# Mutating a nanobody against a bacterial metallopeptidase domain-containing protein

The target is a bacterial metallopeptidase domain-containing protein.

Target sequence: MAPPVDPPAFVNIGGKRIPVVVVDAMPGRLAEYDPEKRKIKILRELLQDKQVFRDTLVHEVIHCALDLAGISFNTSGVLSEKIEEQVVTAVETLAAPAIIRVWRI

Starting nanobody, numbered sequentially along the chain: DVQLVESGGGLVQPGGSLRLSCAASGDTSSINGMGWYRQAPGKQRELVATIWRNGNTDYADSVKGRFTISRDNAKNTVYLQMNSLRPEDTAVYYCNAIVWDPDRGYQRYWGQGTLVTVSS

Folding the sequences together gives this model.
Amino acid sequence: MAPPVDPPAFVNIGGKRIPVVVVDAMPGRLAEYDPEKRKIKILRELLQDKQVFRDTLVHEVIHCALDLAGISFNTSGVLSEKIEEQVVTAVETLAAPAIIRVWRI
Amino acid sequence: DVQLVESGGGLVQPGGSLRLSCAASGDTSSINGMGWYRQAPGKQRELVATIWRNGNTDYADSVKGRFTISRDNAKNTVYLQMNSLRPEDTAVYYCNAIVWDPDRGYQRYWGQGTLVTVSS
Repeated sequence: MAPPVDPPAFVNIGGKRIPVVVVDAMPGRLAEYDPEKRKIKILRELLQDKQVFRDTLVHEVIHCALDLAGISFNTSGVLSEKIEEQVVTAVETLAAPAIIRVWRI
Repeated sequence: DVQLVESGGGLVQPGGSLRLSCAASGDTSSINGMGWYRQAPGKQRELVATIWRNGNTDYADSVKGRFTISRDNAKNTVYLQMNSLRPEDTAVYYCNAIVWDPDRGYQRYWGQGTLVTVSS
């Protein structure tokens, strides 16, 4: 049985410290980025699976980046909600592994 | 999509046992966790147990030591063995799965629910 993830207390995004708050319940979602309070909430249940936790946290980090850039559907309407989710998922799954590899050169 | 079908609910006396089953079908290769929530009348749906792909389990404090979640990967089925049942365990038990969706990330899918009644 693998140990639960020890989550970071915050992540640095665009020079800002964004809190990562573990919660016991969240209706309808596994995690969320709250643009008003600039924090990420993630269900405690997810700490039991490192892959799910990491991928879910990355997903919310990207939402935060789009908010800070002023293009999130919540801030400017430049992105529709549907398109924003597609962009976030594409960056998470397609681009992030390549970025990590490039940064290791 | 993933479809979840529960079975095994029923009426049982306090101190008795039941075994719930949940069979998953559809895009099951994308399932990362499966488990059970329950909802008693007038209450919010609450976590009972989850089993993750890596084998880790998570239980509500109220059921630890009495309930056991297990998985048969060949059948895409999870089981909840419920022992030492109490009237407070009376609820509709919902199977759920945490599934990767390429457009939306991880999402939770729900079954239809199966009623468990613990009463003398």

All structures here are computed, as is each mutation's effect on binding; nothing is measured.

## Design 1: N54->L

The starting nanobody is our first reference. Its N54, in CDR2, hydrogen-bonds to the backbone of target Q48. With leucine there, the design ranks far worse and cannot be placed reliably on the target. Leucine's side chain cannot hydrogen-bond, which probably leaves that backbone group without a partner.

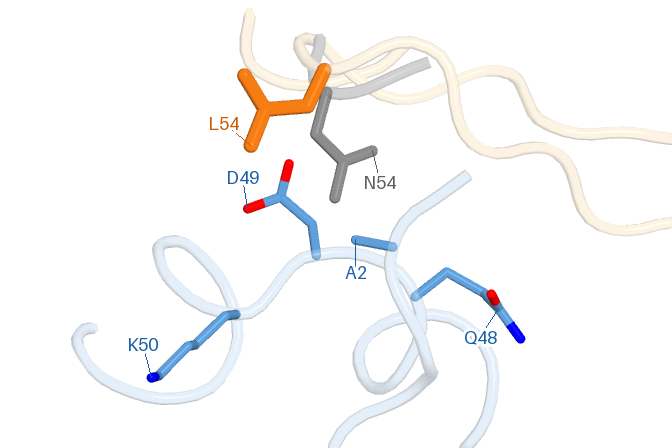
N54->L overlaid on the reference pose, with the old side chain gray, the new one orange, and target A2, Q48, D49 and K50 blue. Dashes in these pictures mark polar contacts in a single prediction; only those that persist from model to model count as bonds in the text.

## Design 2: W52->K and D103->Y

The binder's W52, in CDR2, lies against target E45, L46, Q48, D49 and V52, while the backbone of its CDR3 residue D103 hydrogen-bonds to target T89. Changing them to lysine and tyrosine is predicted to be very harmful, and no dependable complex emerges. Losing the broad aromatic face is a plausible cause, though the two effects cannot be separated.

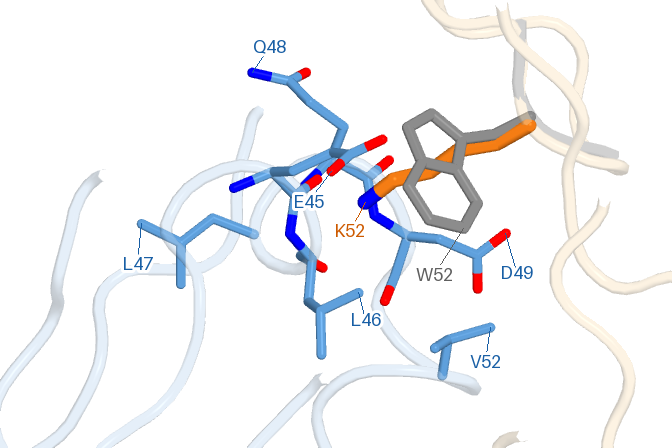
W52->K on the reference pose, beside target E45, L46, Q48, D49 and V52.

## Design 3: Y106->F

In CDR3, Y106 rests on target V52 and D55 and hydrogen-bonds to the latter. Removing its hydroxyl gives a better predicted binder, which becomes the reference. F106 keeps that packing and adds target Q51. The ring seems to be what this helix favors, and the hydrogen bond may not repay the cost of stripping water from the hydroxyl.

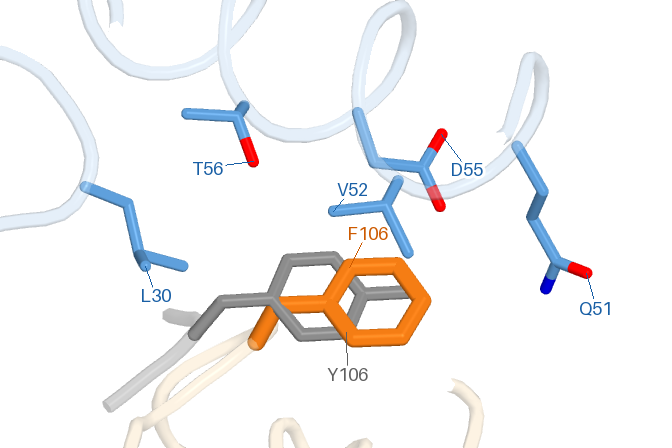
Y106->F with target L30, Q51, V52, D55 and T56.

## Design 4: G105->S

The neighboring binder residue, G105, only grazes target T89 and E92. Serine here is expected to reduce affinity sharply, and the binding mode becomes uncertain. A small polar group may be poorly accommodated, but glycine's slight contacts do not explain so large an effect.

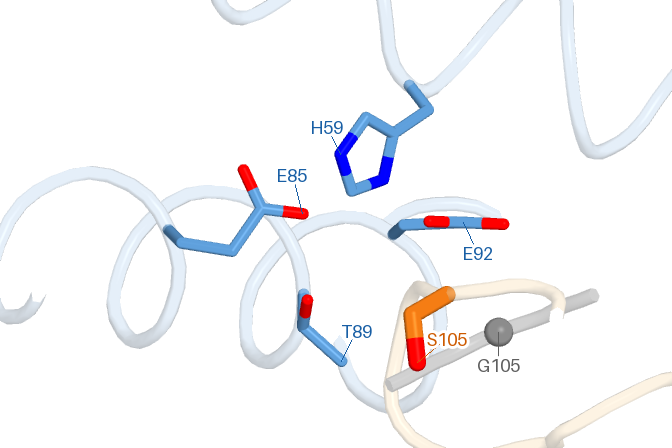
G105->S superimposed on the reference pose, near target H59, E85, T89 and E92.

## Design 5: I98->R and D103->V

Both mutations fall in CDR3, where I98 now contacts target L30 and V52, and D103 just brushes target T89. The pair ranks far worse, leaving no trustworthy pose to inspect. A long, charged arginine would suit that hydrophobic patch badly, although the valine may contribute.

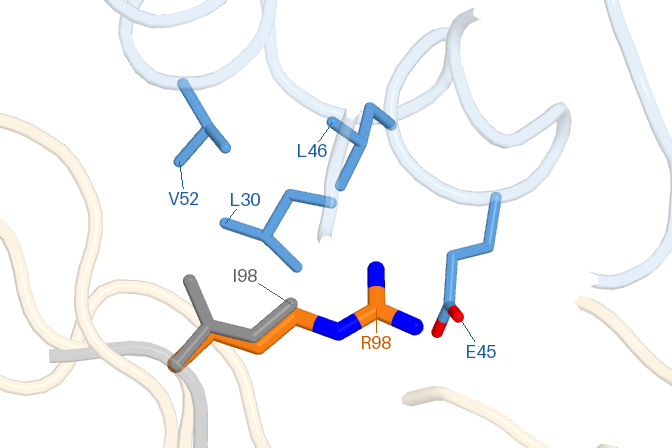
I98->R on the reference pose, among target L30, E45, L46 and V52.

## Design 6: I98->S and R108->E

Serine shortens the binder's I98, which sits against target L30 and V52. Glutamate reverses the charge of R108, a CDR3 residue that touches target L30 and forms a salt bridge with target E45. The result is a much poorer predicted binder with no settled placement. Charge repulsion and lost hydrophobic contact are both reasonable suspects.

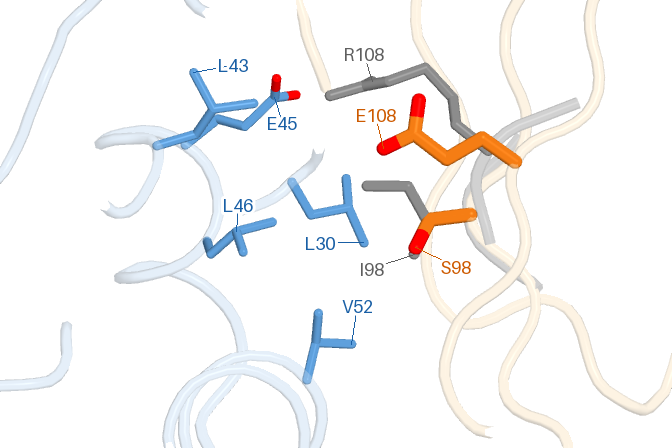
R108->E and I98->S overlaid on the reference pose, with target L30, L43, E45, L46 and V52.

## Design 7: N56->I and D103->E

In CDR2, N56 leans on target M1 and hydrogen-bonds to the target's A2 backbone and to both backbone and side chain of its Q48. Binder D103 scarcely reaches target T89. Together the mutations are predicted to be strongly harmful, and the modelled pose is unreliable. Isoleucine cannot reproduce the amide's hydrogen bonds, a likely cost, but it is not tested alone.

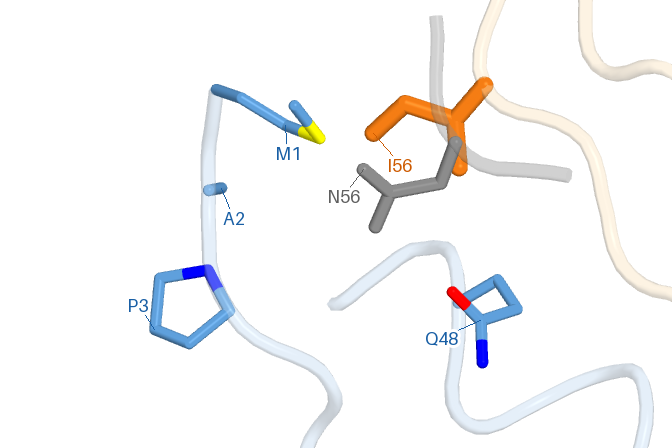
N56->I beside target M1, A2, P3 and Q48.

## Design 8: D58->Y

The binder's D58, also in CDR2, contacts only target Q48. Tyrosine is expected to enhance affinity and is carried forward with F106. Y58 spreads across target R44, E45 and Q48, and binder W52 picks up contact with target V52. The gain probably comes from covering more helix, and perhaps from removing a negative charge near target E45.

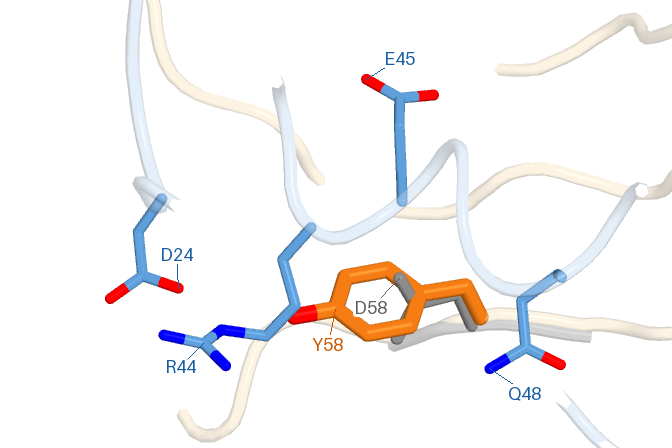
D58->Y with target D24, R44, E45 and Q48.

## Design 9: G105->N

Binder G105, still skimming target T89 and E92, becomes asparagine. This design ranks far below the reference. Yet N105 hydrogen-bonds to the backbone of target D55, and both bonds to and packs against target H59 and E92. Elsewhere, binder N56 gains packing on target Q48, while W100 in CDR3 loses it on target D55. Desolvating the amide or disturbing the loop may cost more than the new bonds return.

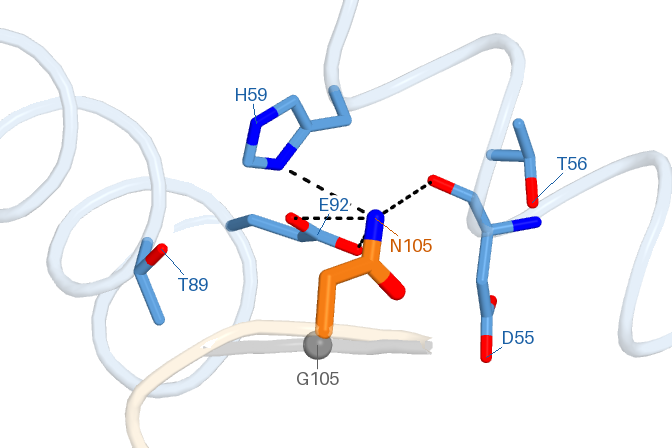
G105->N among target D55, T56, H59, T89 and E92.

## Design 10: W52->R and W100->V

Two binder tryptophans change. W52 covers target E45, L46, Q48, D49 and V52 and hydrogen-bonds to the E45 backbone, and W100 lies on target D55 and T93. Predicted binding is much poorer, with no convincing complex. As in design 2, trading the ring at 52 for a flexible cation may be costly, though a second mutation again clouds the reading.

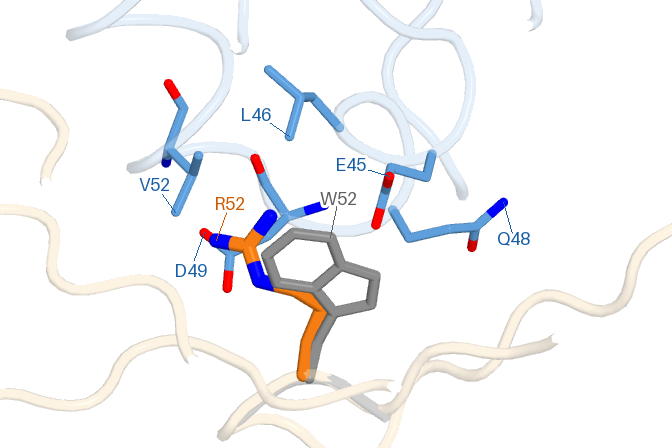
W52->R laid onto the reference pose, by target E45, L46, Q48, D49 and V52.

## Design 11: N56->L

This time binder N56 changes alone, giving up the amide that hydrogen-bonds to target A2 and Q48. Leucine is predicted to be very harmful, and its position cannot be trusted. Since the two side chains are similar in size, polar bonding looks like the requirement, consistent with design 7.

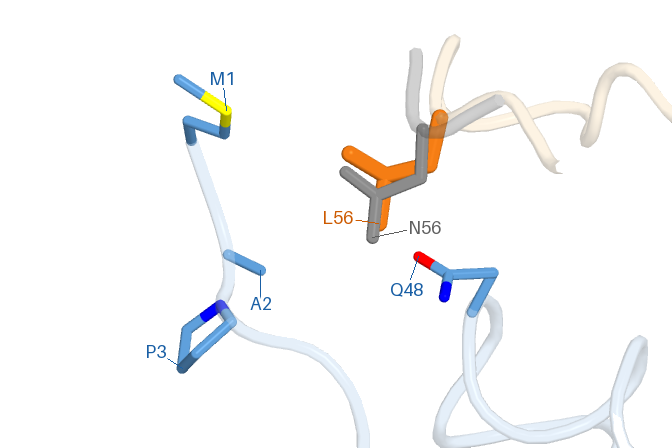
N56->L near target M1, A2, P3 and Q48.

## Design 12: T57->H and D103->Y

These binder residues are peripheral: T57 in CDR2 grazes target Q48, and D103 grazes target T89. The double mutant ranks worse. H57 makes only glancing contact with target M1 and Q48, Y103 settles against target L94, and the backbone of binder P102 gains a hydrogen bond to target T93. These contacts do not account for the decline.

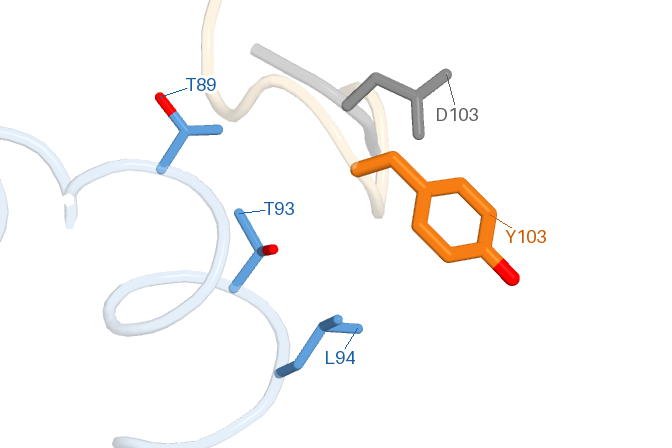
D103->Y with target T89, T93 and L94.

## Design 13: F106->M

Methionine replaces the binder ring that sits on target Q51, V52 and D55. The mutation is expected to reduce affinity. M106 keeps target V52 but trades the others for target L30, and binder W100 loses its contact with target D55. A flat, rigid ring probably fits this helix better than a flexible chain.

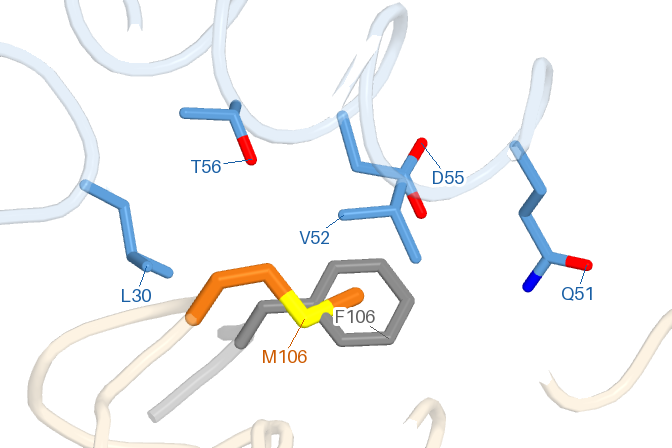
F106->M beside target L30, Q51, V52, D55 and T56.

## Design 14: N32->H and W100->K

N32, in CDR1, touches target V52, and binder W100 rests on target D55 and T93. Histidine and lysine together are predicted to be helpful, and both join the reference. H32 stays on target V52, while K100 forms salt bridges with target D55 and E92. Binder N56 gains packing on target A2, and F106 loses target Q51. Placing a cation between acidic residues is an attractive explanation, but H32 may share the credit.

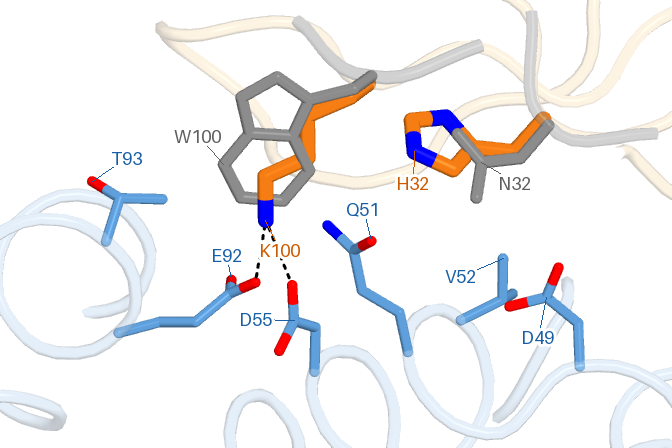
W100->K and N32->H with target D49, Q51, V52, D55, E92 and T93.

## Design 15: I98->S and R104->S

Serine replaces two CDR3 residues: I98, which contacts target L30, and R104, which skims target H59, E85 and T89. The design is a far poorer predicted binder. S98 hardly reaches target L30, though binder F106 and R108 now pack there. The S104 backbone hydrogen-bonds to target T89, and binder N56 loses packing on target M1 and A2. Lost hydrophobic bulk at 98 would also fit design 6, but neither design isolates it.

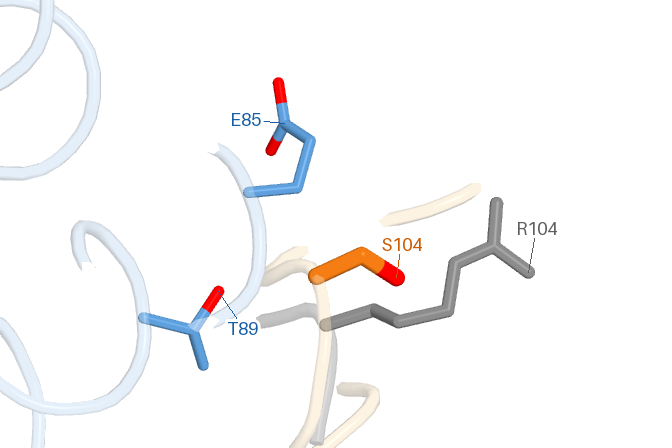
R104->S near target E85 and T89.

## Design 16: W52->F and G105->P

Binder W52, spanning target E45, L46, Q48, D49 and V52, takes a smaller ring, and G105, lightly touching target T89 and E92, becomes proline. The combination ranks better and becomes the reference. F52 retains target E45, Q48 and D49, and P105 sits against target H59 and T89. Binder I98 shifts from target L30 to V52, while binder N56 and F106 gain packing on target Q48 and Q51, respectively. Proline may stiffen CDR3 without the polar group that serine or asparagine brings, though its effect cannot be separated from that of F52.

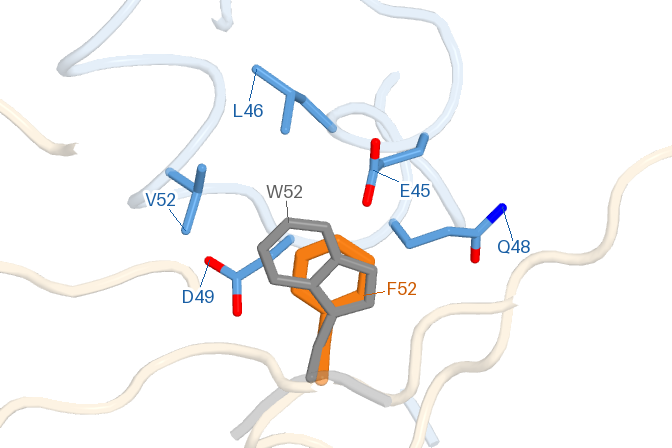
W52->F among target E45, L46, Q48, D49 and V52.

## The final design and what the target favors

Design 16 is the best overall and ranks far better than the start. It carries N32->H, W52->F, D58->Y, W100->K, G105->P and Y106->F.

Final sequence: DVQLVESGGGLVQPGGSLRLSCAASGDTSSIHGMGWYRQAPGKQRELVATIFRNGNTYYADSVKGRFTISRDNAKNTVYLQMNSLRPEDTAVYYCNAIVKDPDRPFQRYWGQGTLVTVSS

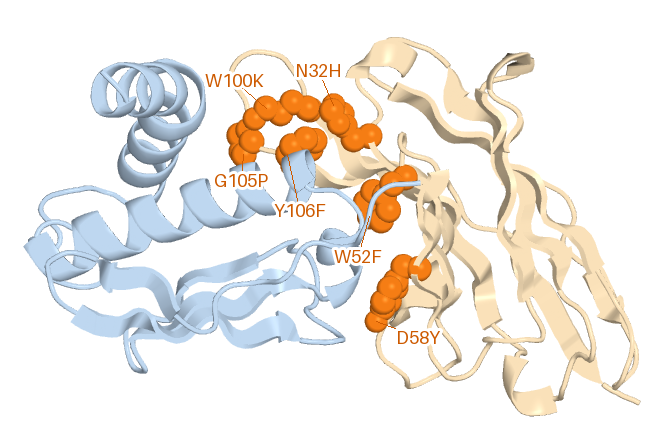
The final complex, with the target pale blue, the binder pale orange and the mutated side chains as orange spheres.

In CDR2, the predictions favor aromatic rings at 52 and 58 over the target's E45 to Q48 helix, and asparagines at 54 and 56 to bond with its backbone. In the final model, target E45 is also held by packing from binder L47, a hydrogen bond from T50 and a salt bridge from R108.

In CDR3, they favor phenylalanine at 106, against target Q51, V52 and D55. On evidence from paired mutations, they also favor isoleucine at 98, which joins CDR1's H32 on target V52, lysine at 100 between target D55 and E92, and proline at 105.

The predictions argue against leucine at 54 or 56, serine or asparagine at 105, and methionine at 106. Less directly, they disfavor a cation at 52, a polar or charged residue at 98, and an acid at 108. Extra hydrogen bonds alone do not ensure better predicted binding.